Mutations in a nanobody designed against phosphoribosyl-ATP pyrophosphatase

Target, phosphoribosyl-ATP pyrophosphatase from Planctomycetota: MPDQTARPLDALEATIRERAERPSEKSYTSRLLTGGVDAIGAKVIEEAGELVEAASEPGDAGRSHFVYEAGDLVYHTLVLLRARGVELAEVEAELAKRFGVSGITEKAKRRQAGSEQVEGEVR

Starting nanobody, numbered sequentially along the chain: QLQLVESGGGLVQAGGSLRLSCTASGSTLSMGWFRQGPGKEREFVAVISGRRGSTNYVDSVKGRFTISRDNAKNTLYLQMNSLKSEDTAVYYCAADKGKGFNGKSYWGKGTRVTVSS

Predicted structure:
């Protein structure tokens, strides 16, 4: 049963972080990180293409393959974030700012990297 | 389990060329070359991706090195032209057997390239 307090994406990010901090010679993740942004970026582009191709496959098998390829793209994206020193939470904070903009509110100051601080009257 | 054997290293004068080979004991997804110079960390050189066969290189070798593979022979190549002293290193072949966080990658033992003036 999935752990209700450990979302799969958070667990995946933690695994990638651990692999970055303690590399394993036979780990695919460690090899990707050794290759850096150029190597990881090439994989992100490749997996995006495979996801699009899978979207045209019919039936339950096609749906399962599409979900699998979507997971692969997300995984490689998270590895690229790690290579740039970016946490998933930072991406989520950026997306959350966009939800606030749809409410016609002045850029709520919590959009600044996911922190909310009361400093004078700036909000 | 998956074994990678490099060959083709040696001593070459600056401006010269070498062709490295790496034979895998079985099928692979992506394959690539890394190198480790004296007193340096292992660095990326080039990769050729799995099904699409797209390639990527570190900037310092672009235009001089060409990565390719022969899937029928499970063999990866690196054509190295216009060699410089900075290219002196042990060159390692790497290959992926699976992908994702459970995927495995394998390394060869390396082949030494020495570029003399």
């Amino acid at each position: 049963m999935p752990d209700q307090t450990a979302r799969p994406l958070d667990a995946l990010e933690a695994t990638i972080r651990e692999r970055a901090e303690r590399p394993s010679e036979k780990s695919y993740t460690s090899r990707l990180l050794t290759g850096g942004v150029d190597a990881i970026g090439a994989k992100v582009i490749e997996e995006a293409g495979e996801l699009v191709e899978a979207a045209s496959e019919p039936g339950d098998a096609g749906r399962s393959h599409f979900v699998y390829e979507a997971g692969d793209l997300v995984y490689h994206t998270l590895v690229l974030l790690r290579a740039r020193g970016v946490e998933l939470a930072e991406v989520e904070a950026e997306l959350a700012k966009r939800f606030g903009v749809s409410g016609i509110t002045e850029k709520a100051k919590r959009r600044q990297a996911g922190s909310e601080q009361v400093e004078g009257e700036v909000r | 389990q998956l074994q990678l054997v490099e060959s083709g290293g040696g001593l070459v004068q600056a401006g010269g060329s070498l062709r490295l080979s790496c034979t895998a004991s079985g099928s692979t997804l992506s394959m690539g070359w890394f190198r480790q110079g004296p007193g340096k960390e292992r660095e990326f050189v080039a990769v050729i991706s799995g099904r699409r066969g797209s390639t990527n290189y570190v900037d310092s070798v672009k235009g001089r090195f060409t990565i390719s593979r022969d899937n029928a022979k499970n063999t990866l190549y690196l054509q190295m032209n216009s060699l410089k002293s900075e290219d002196t290193a042990v060159y390692y072949c790497a290959a992926d057997k699976g992908k994702g966080f459970n995927g495995k990658s394998y390394w060869g033992k390396g082949t030494r390239v020495t570029v003399s003036s």

All structures and effects described here were computed, and none was confirmed by experiment.

1. The modeled complex suggested that G103L loosened binding relative to the starting nanobody, which served as the template, the best design so far. Binder G103 had made a backbone-to-backbone hydrogen bond with target Y28, whereas the leucine design could not be placed reliably. Glycine allows close approach and unusual backbone angles, and this bond may have needed either.

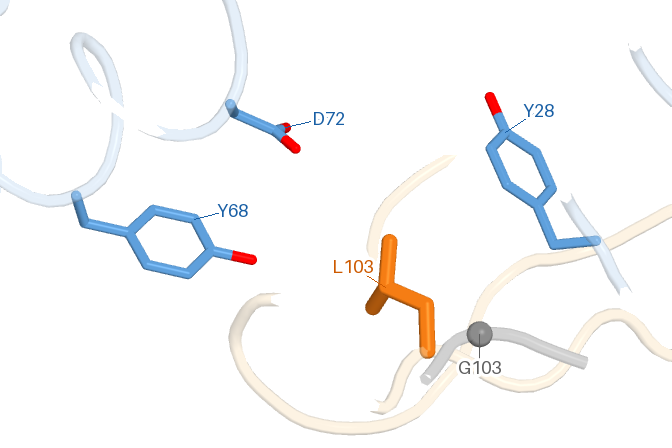
G103L near target Y28, Y68 and D72, with the old side chain gray, the new one orange and target residues blue. The close-ups each come from a single predicted structure, whose polar contacts are dashed; only those that persist from model to model count as bonds in the text.

2. The predicted effect of G100I on affinity was detrimental. Binder G100 had only grazed target Y28, T29 and Y75, yet with isoleucine the binding pose became uncertain. A lightly contacting glycine does not necessarily mark an empty pocket, and the branched side chain probably lacked room.

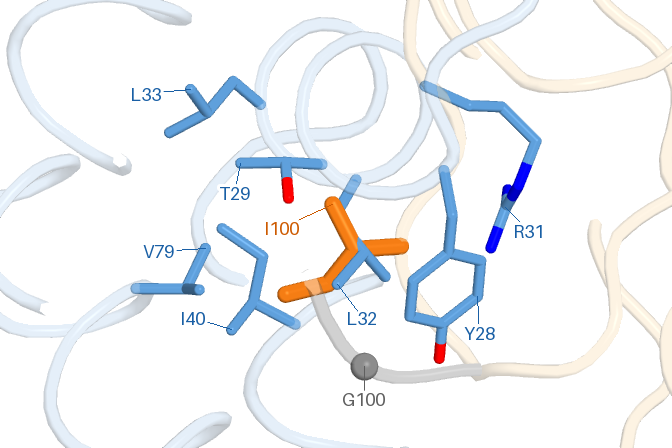
G100I laid onto the template's pose, near target Y28, T29, R31 and L32.

3. Binding after S49L and R52H was tentatively predicted to be reduced. Binder S49 had hydrogen-bonded to target E46 and rested against it, while binder R52 had formed a salt bridge with target E53. No dependable pose emerged. Leucine lacks a hydroxyl and histidine is mostly uncharged, so either could have suited these glutamates poorly.

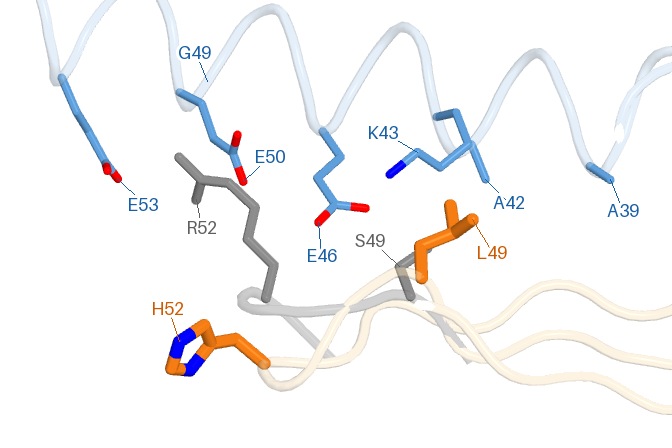
S49L and R52H laid onto the template's pose, near target K43, E46, E50 and E53.

4. For G100S with G103A, the bottom line was poorer predicted binding. The two glycines had supplied light contact around target Y28 and a hydrogen bond to its backbone. Even these small replacements left the pose unresolved, perhaps by restricting the loop, although their separate effects could not be read from this design.

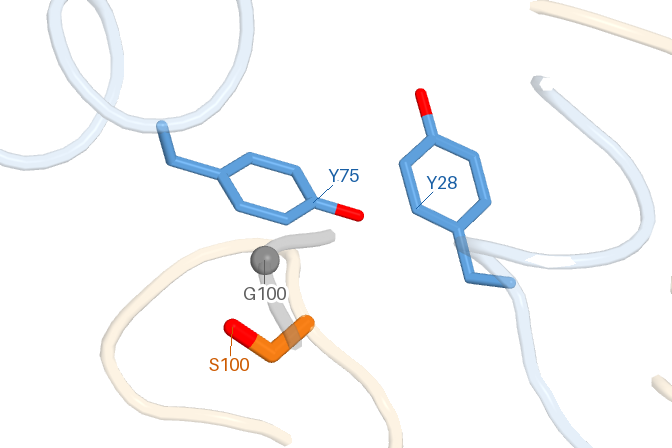
G100S beside target Y28 and Y75.

5. S30D seemed to help binding in the prediction. Binder S30 had only brushed target K43, whereas aspartate formed a salt bridge with it. The new carboxylate also lay near the like charge of target E46, but the attraction apparently outweighed that repulsion. This design became the template.

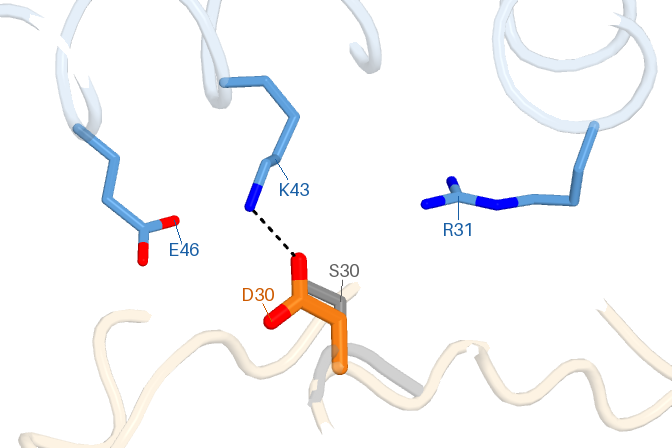
S30D with target R31, K43 and E46.

6. Modeling suggested that S105G loosened binding relative to the new template. The backbone hydrogen bond to target K26 survived, but the serine's packing against target R31 disappeared. The cost may have come from that lost contact or from the extra flexibility of glycine.

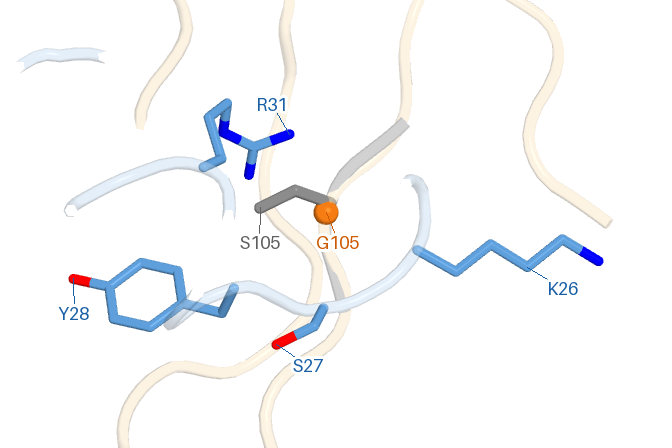
S105G with target K26, S27, Y28 and R31.

7. The expected effect of K99Y with K104Y on affinity was strongly detrimental. Binder K99 had lain against target Y28 and D72 and formed salt bridges with target E47, E50 and D72, while binder K104 had only skimmed target K26 and Y28. The mutant had no reliable pose. A bulky neutral ring among those carboxylates was a plausible cause, but K104Y could also have contributed.

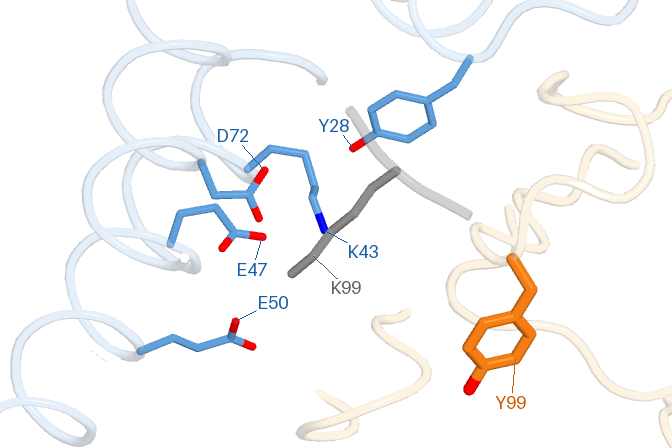
K99Y laid onto the template's pose, near target Y28, E47, E50 and D72.

8. Binding after K99Y and F101M was tentatively predicted to be much reduced. Binder F101 had nestled against target L12 and Y75, with its backbone hydrogen-bonded to target R19. This design replaced that rigid ring with a flexible chain and again removed the charge at 99. Its pose was uncertain, and although K99Y was shared with the previous design, neither test isolated it.

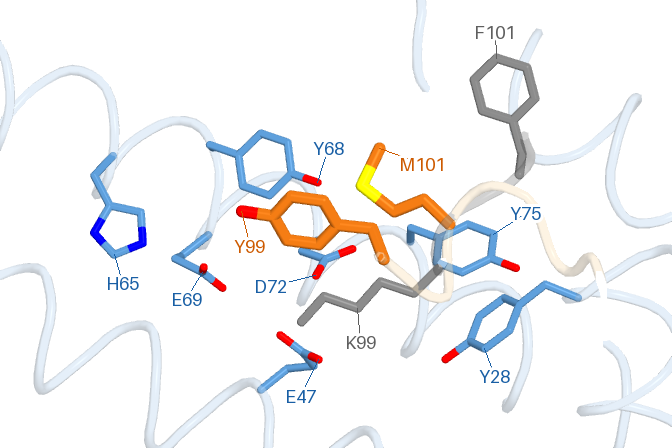
K99Y and F101M laid onto the template's pose, near target Y28, E47, D72 and Y75.

9. For F101N with S105K, the result was far poorer predicted binding. No trustworthy pose remained, so only the old contacts offered clues. Asparagine would put a polar amide against target L12 and Y75, and lysine would bring a positive charge to where binder S105 had met target R31. Either mismatch might have been enough.

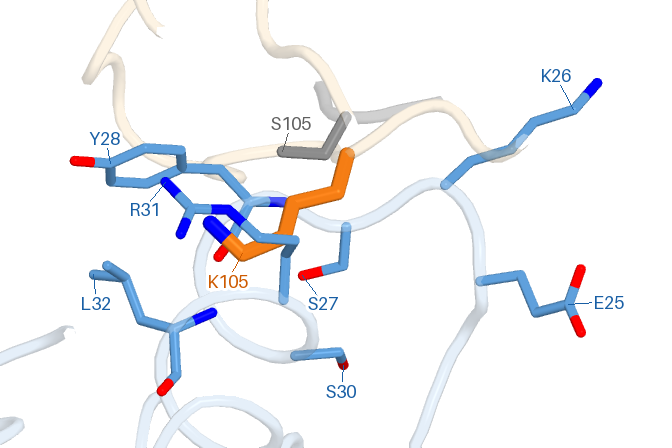
S105K laid onto the template's pose, near target E25, K26, Y28 and R31.

10. G100S alone seemed to hurt predicted binding. Serine pressed against target Y75, which glycine had only grazed. Elsewhere, binder R52 gained packing and a salt bridge with target E46, binder S54 gained a hydrogen bond to it, and binder D30 no longer lay close to its charge. These apparently favorable contacts did not explain the outcome; strain in the loop was one possibility.

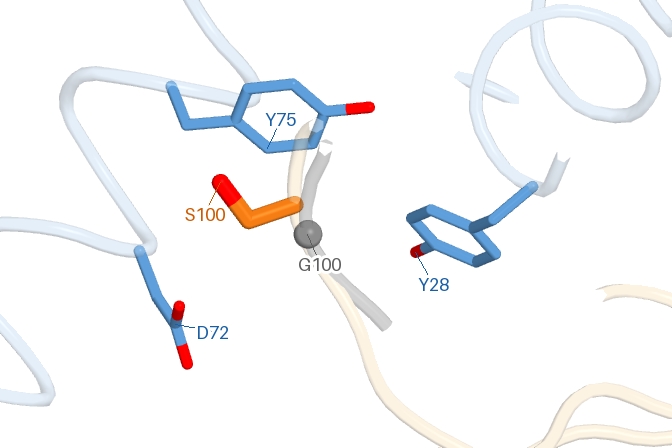
G100S with target Y28, D72 and Y75.

11. The modeling indicated that D30E with G100V greatly loosened binding relative to the template. The nanobody could not be positioned with confidence. Glutamate kept the charge that had paired with target K43 but lengthened its reach, while valine added bulk near target Y28 and Y75. Earlier results at 100 made valine the likelier cause, without clearing D30E.

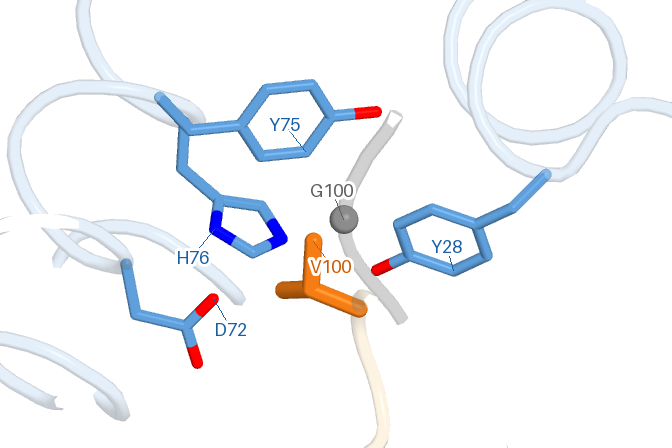
G100V with target Y28, D72, Y75 and H76.

12. The computed effect of D30K on affinity was strongly detrimental. Reversing the charge removed the salt-bridge partner of target K43, and no credible pose was found. Lysine might have been attracted to nearby target E46, but this result and S30D together suggested that target K43 set the charge preference here.

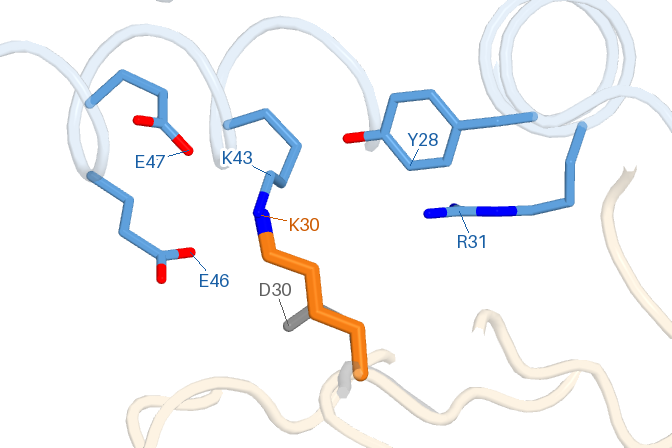
D30K laid onto the template's pose, near target K43, E46 and E47.

13. Binding after G100M was provisionally predicted to fall sharply. The glycine's light contacts with target Y28, T29 and Y75 gave way to an undetermined pose. Branched, small polar and flexible side chains had now each fared worse alone, suggesting that the loop needed glycine's size or backbone freedom.

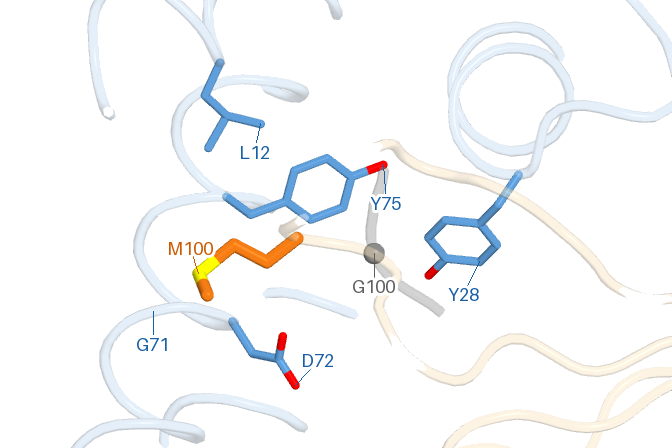
G100M with target L12, Y28, D72 and Y75.

14. For G98S with K99V, the bottom line was improved predicted binding. Binder S98 touched target Y28 as lightly as glycine had. V99 kept the packing against Y28 but gave up the salt bridges to target E47, E50 and D72. Meanwhile, binder R51 and F101 gained packing against target E50 and T15 respectively, and binder W107 lost its packing against target E25. Valine may have avoided the cost of stripping water from a lysine, or the pair may have steadied the loop; neither mutation could be credited alone. Both were carried into the template.

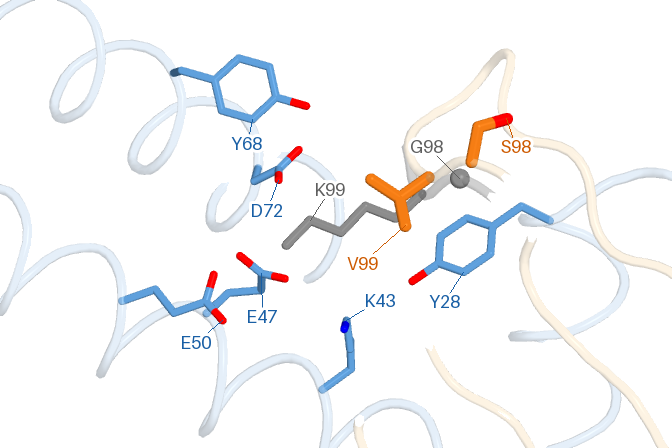
G98S and K99V with target Y28, E47, E50 and D72.

15. D96M seemed to hurt predicted binding severely. Binder D96 had rested against target Y28 and formed a salt bridge with target R31, and the methionine design had no dependable pose. A longer, neutral side chain probably left that arginine without its countercharge.

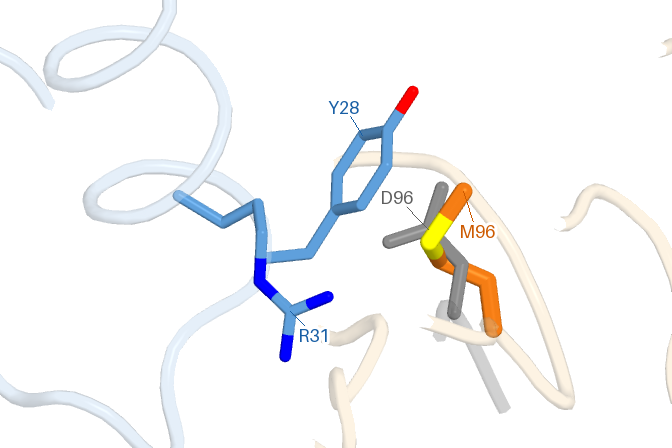
D96M with target Y28 and R31.

16. The modeled complex suggested that F101I tightened binding relative to the template. Like phenylalanine, isoleucine lay against target L12, T15 and Y75, and its backbone kept the hydrogen bond to target R19. The unchanged partners did not explain the gain, though the smaller branched side chain may have fitted this largely nonpolar patch more comfortably. This design became the template.

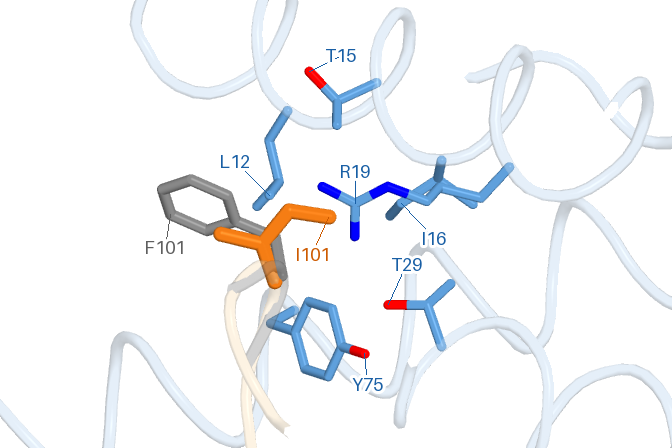
F101I with target L12, T15, R19 and Y75.

17. No appreciable effect on affinity was expected from R51K. Lysine kept the packing and salt bridge with target E50 but lost arginine's bridge to target E69, and binder N56 lost its hydrogen bond to the backbone of target D38. Either positive side chain apparently served beside E50. The template retained R51.

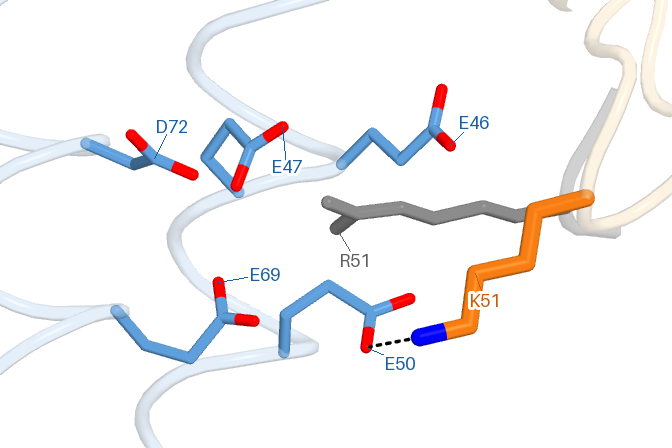
R51K with target E46, E50 and E69.

Design 16 was the best overall. It carried S30D, G98S, K99V and F101I, had a confidently modeled interface, and was predicted to bind far better than the starting nanobody.

Its sequence: QLQLVESGGGLVQAGGSLRLSCTASGSTLDMGWFRQGPGKEREFVAVISGRRGSTNYVDSVKGRFTISRDNAKNTLYLQMNSLKSEDTAVYYCAADKSVGINGKSYWGKGTRVTVSS

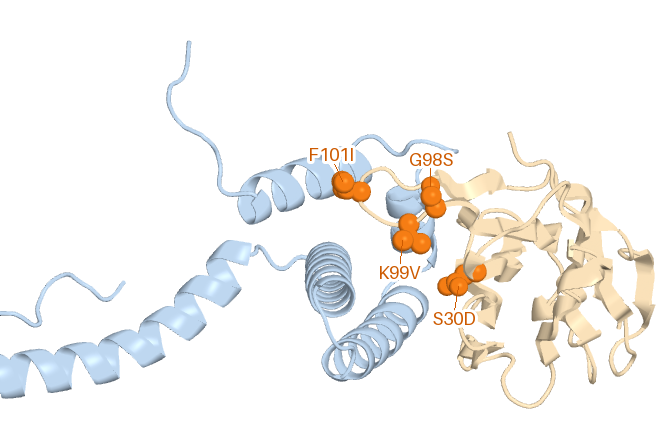
The whole final complex, with the target pale blue, the binder pale orange and the side chains that differ from the start shown as orange spheres.

Taken together, the predictions favored a binder whose loop from 96 to 105 fitted closely around target Y28 and R31. They preferred aspartate at 96 to pair with target R31, glycine at 100 and 103, and serine over glycine at 105. At 101, compact, nonpolar isoleucine did best against target L12, T15 and Y75, while S98 and V99 were favored as a pair. Binder F34, F44 and W107 supplied further packing but were never varied.

Outside that loop, the predictions favored aspartate at binder position 30, facing target K43, and accepted arginine or lysine at 51, facing target E50. They also supported keeping polar S49 and positive R52 toward the target's glutamates, though these were tested only together. The changes to avoid were any of the tested side chains at 100, bulk at 103, a positive charge at 30 and loss of the acid at 96. On the weaker evidence of paired mutations, the predictions also argued against tyrosine at 99 and a polar residue at 101.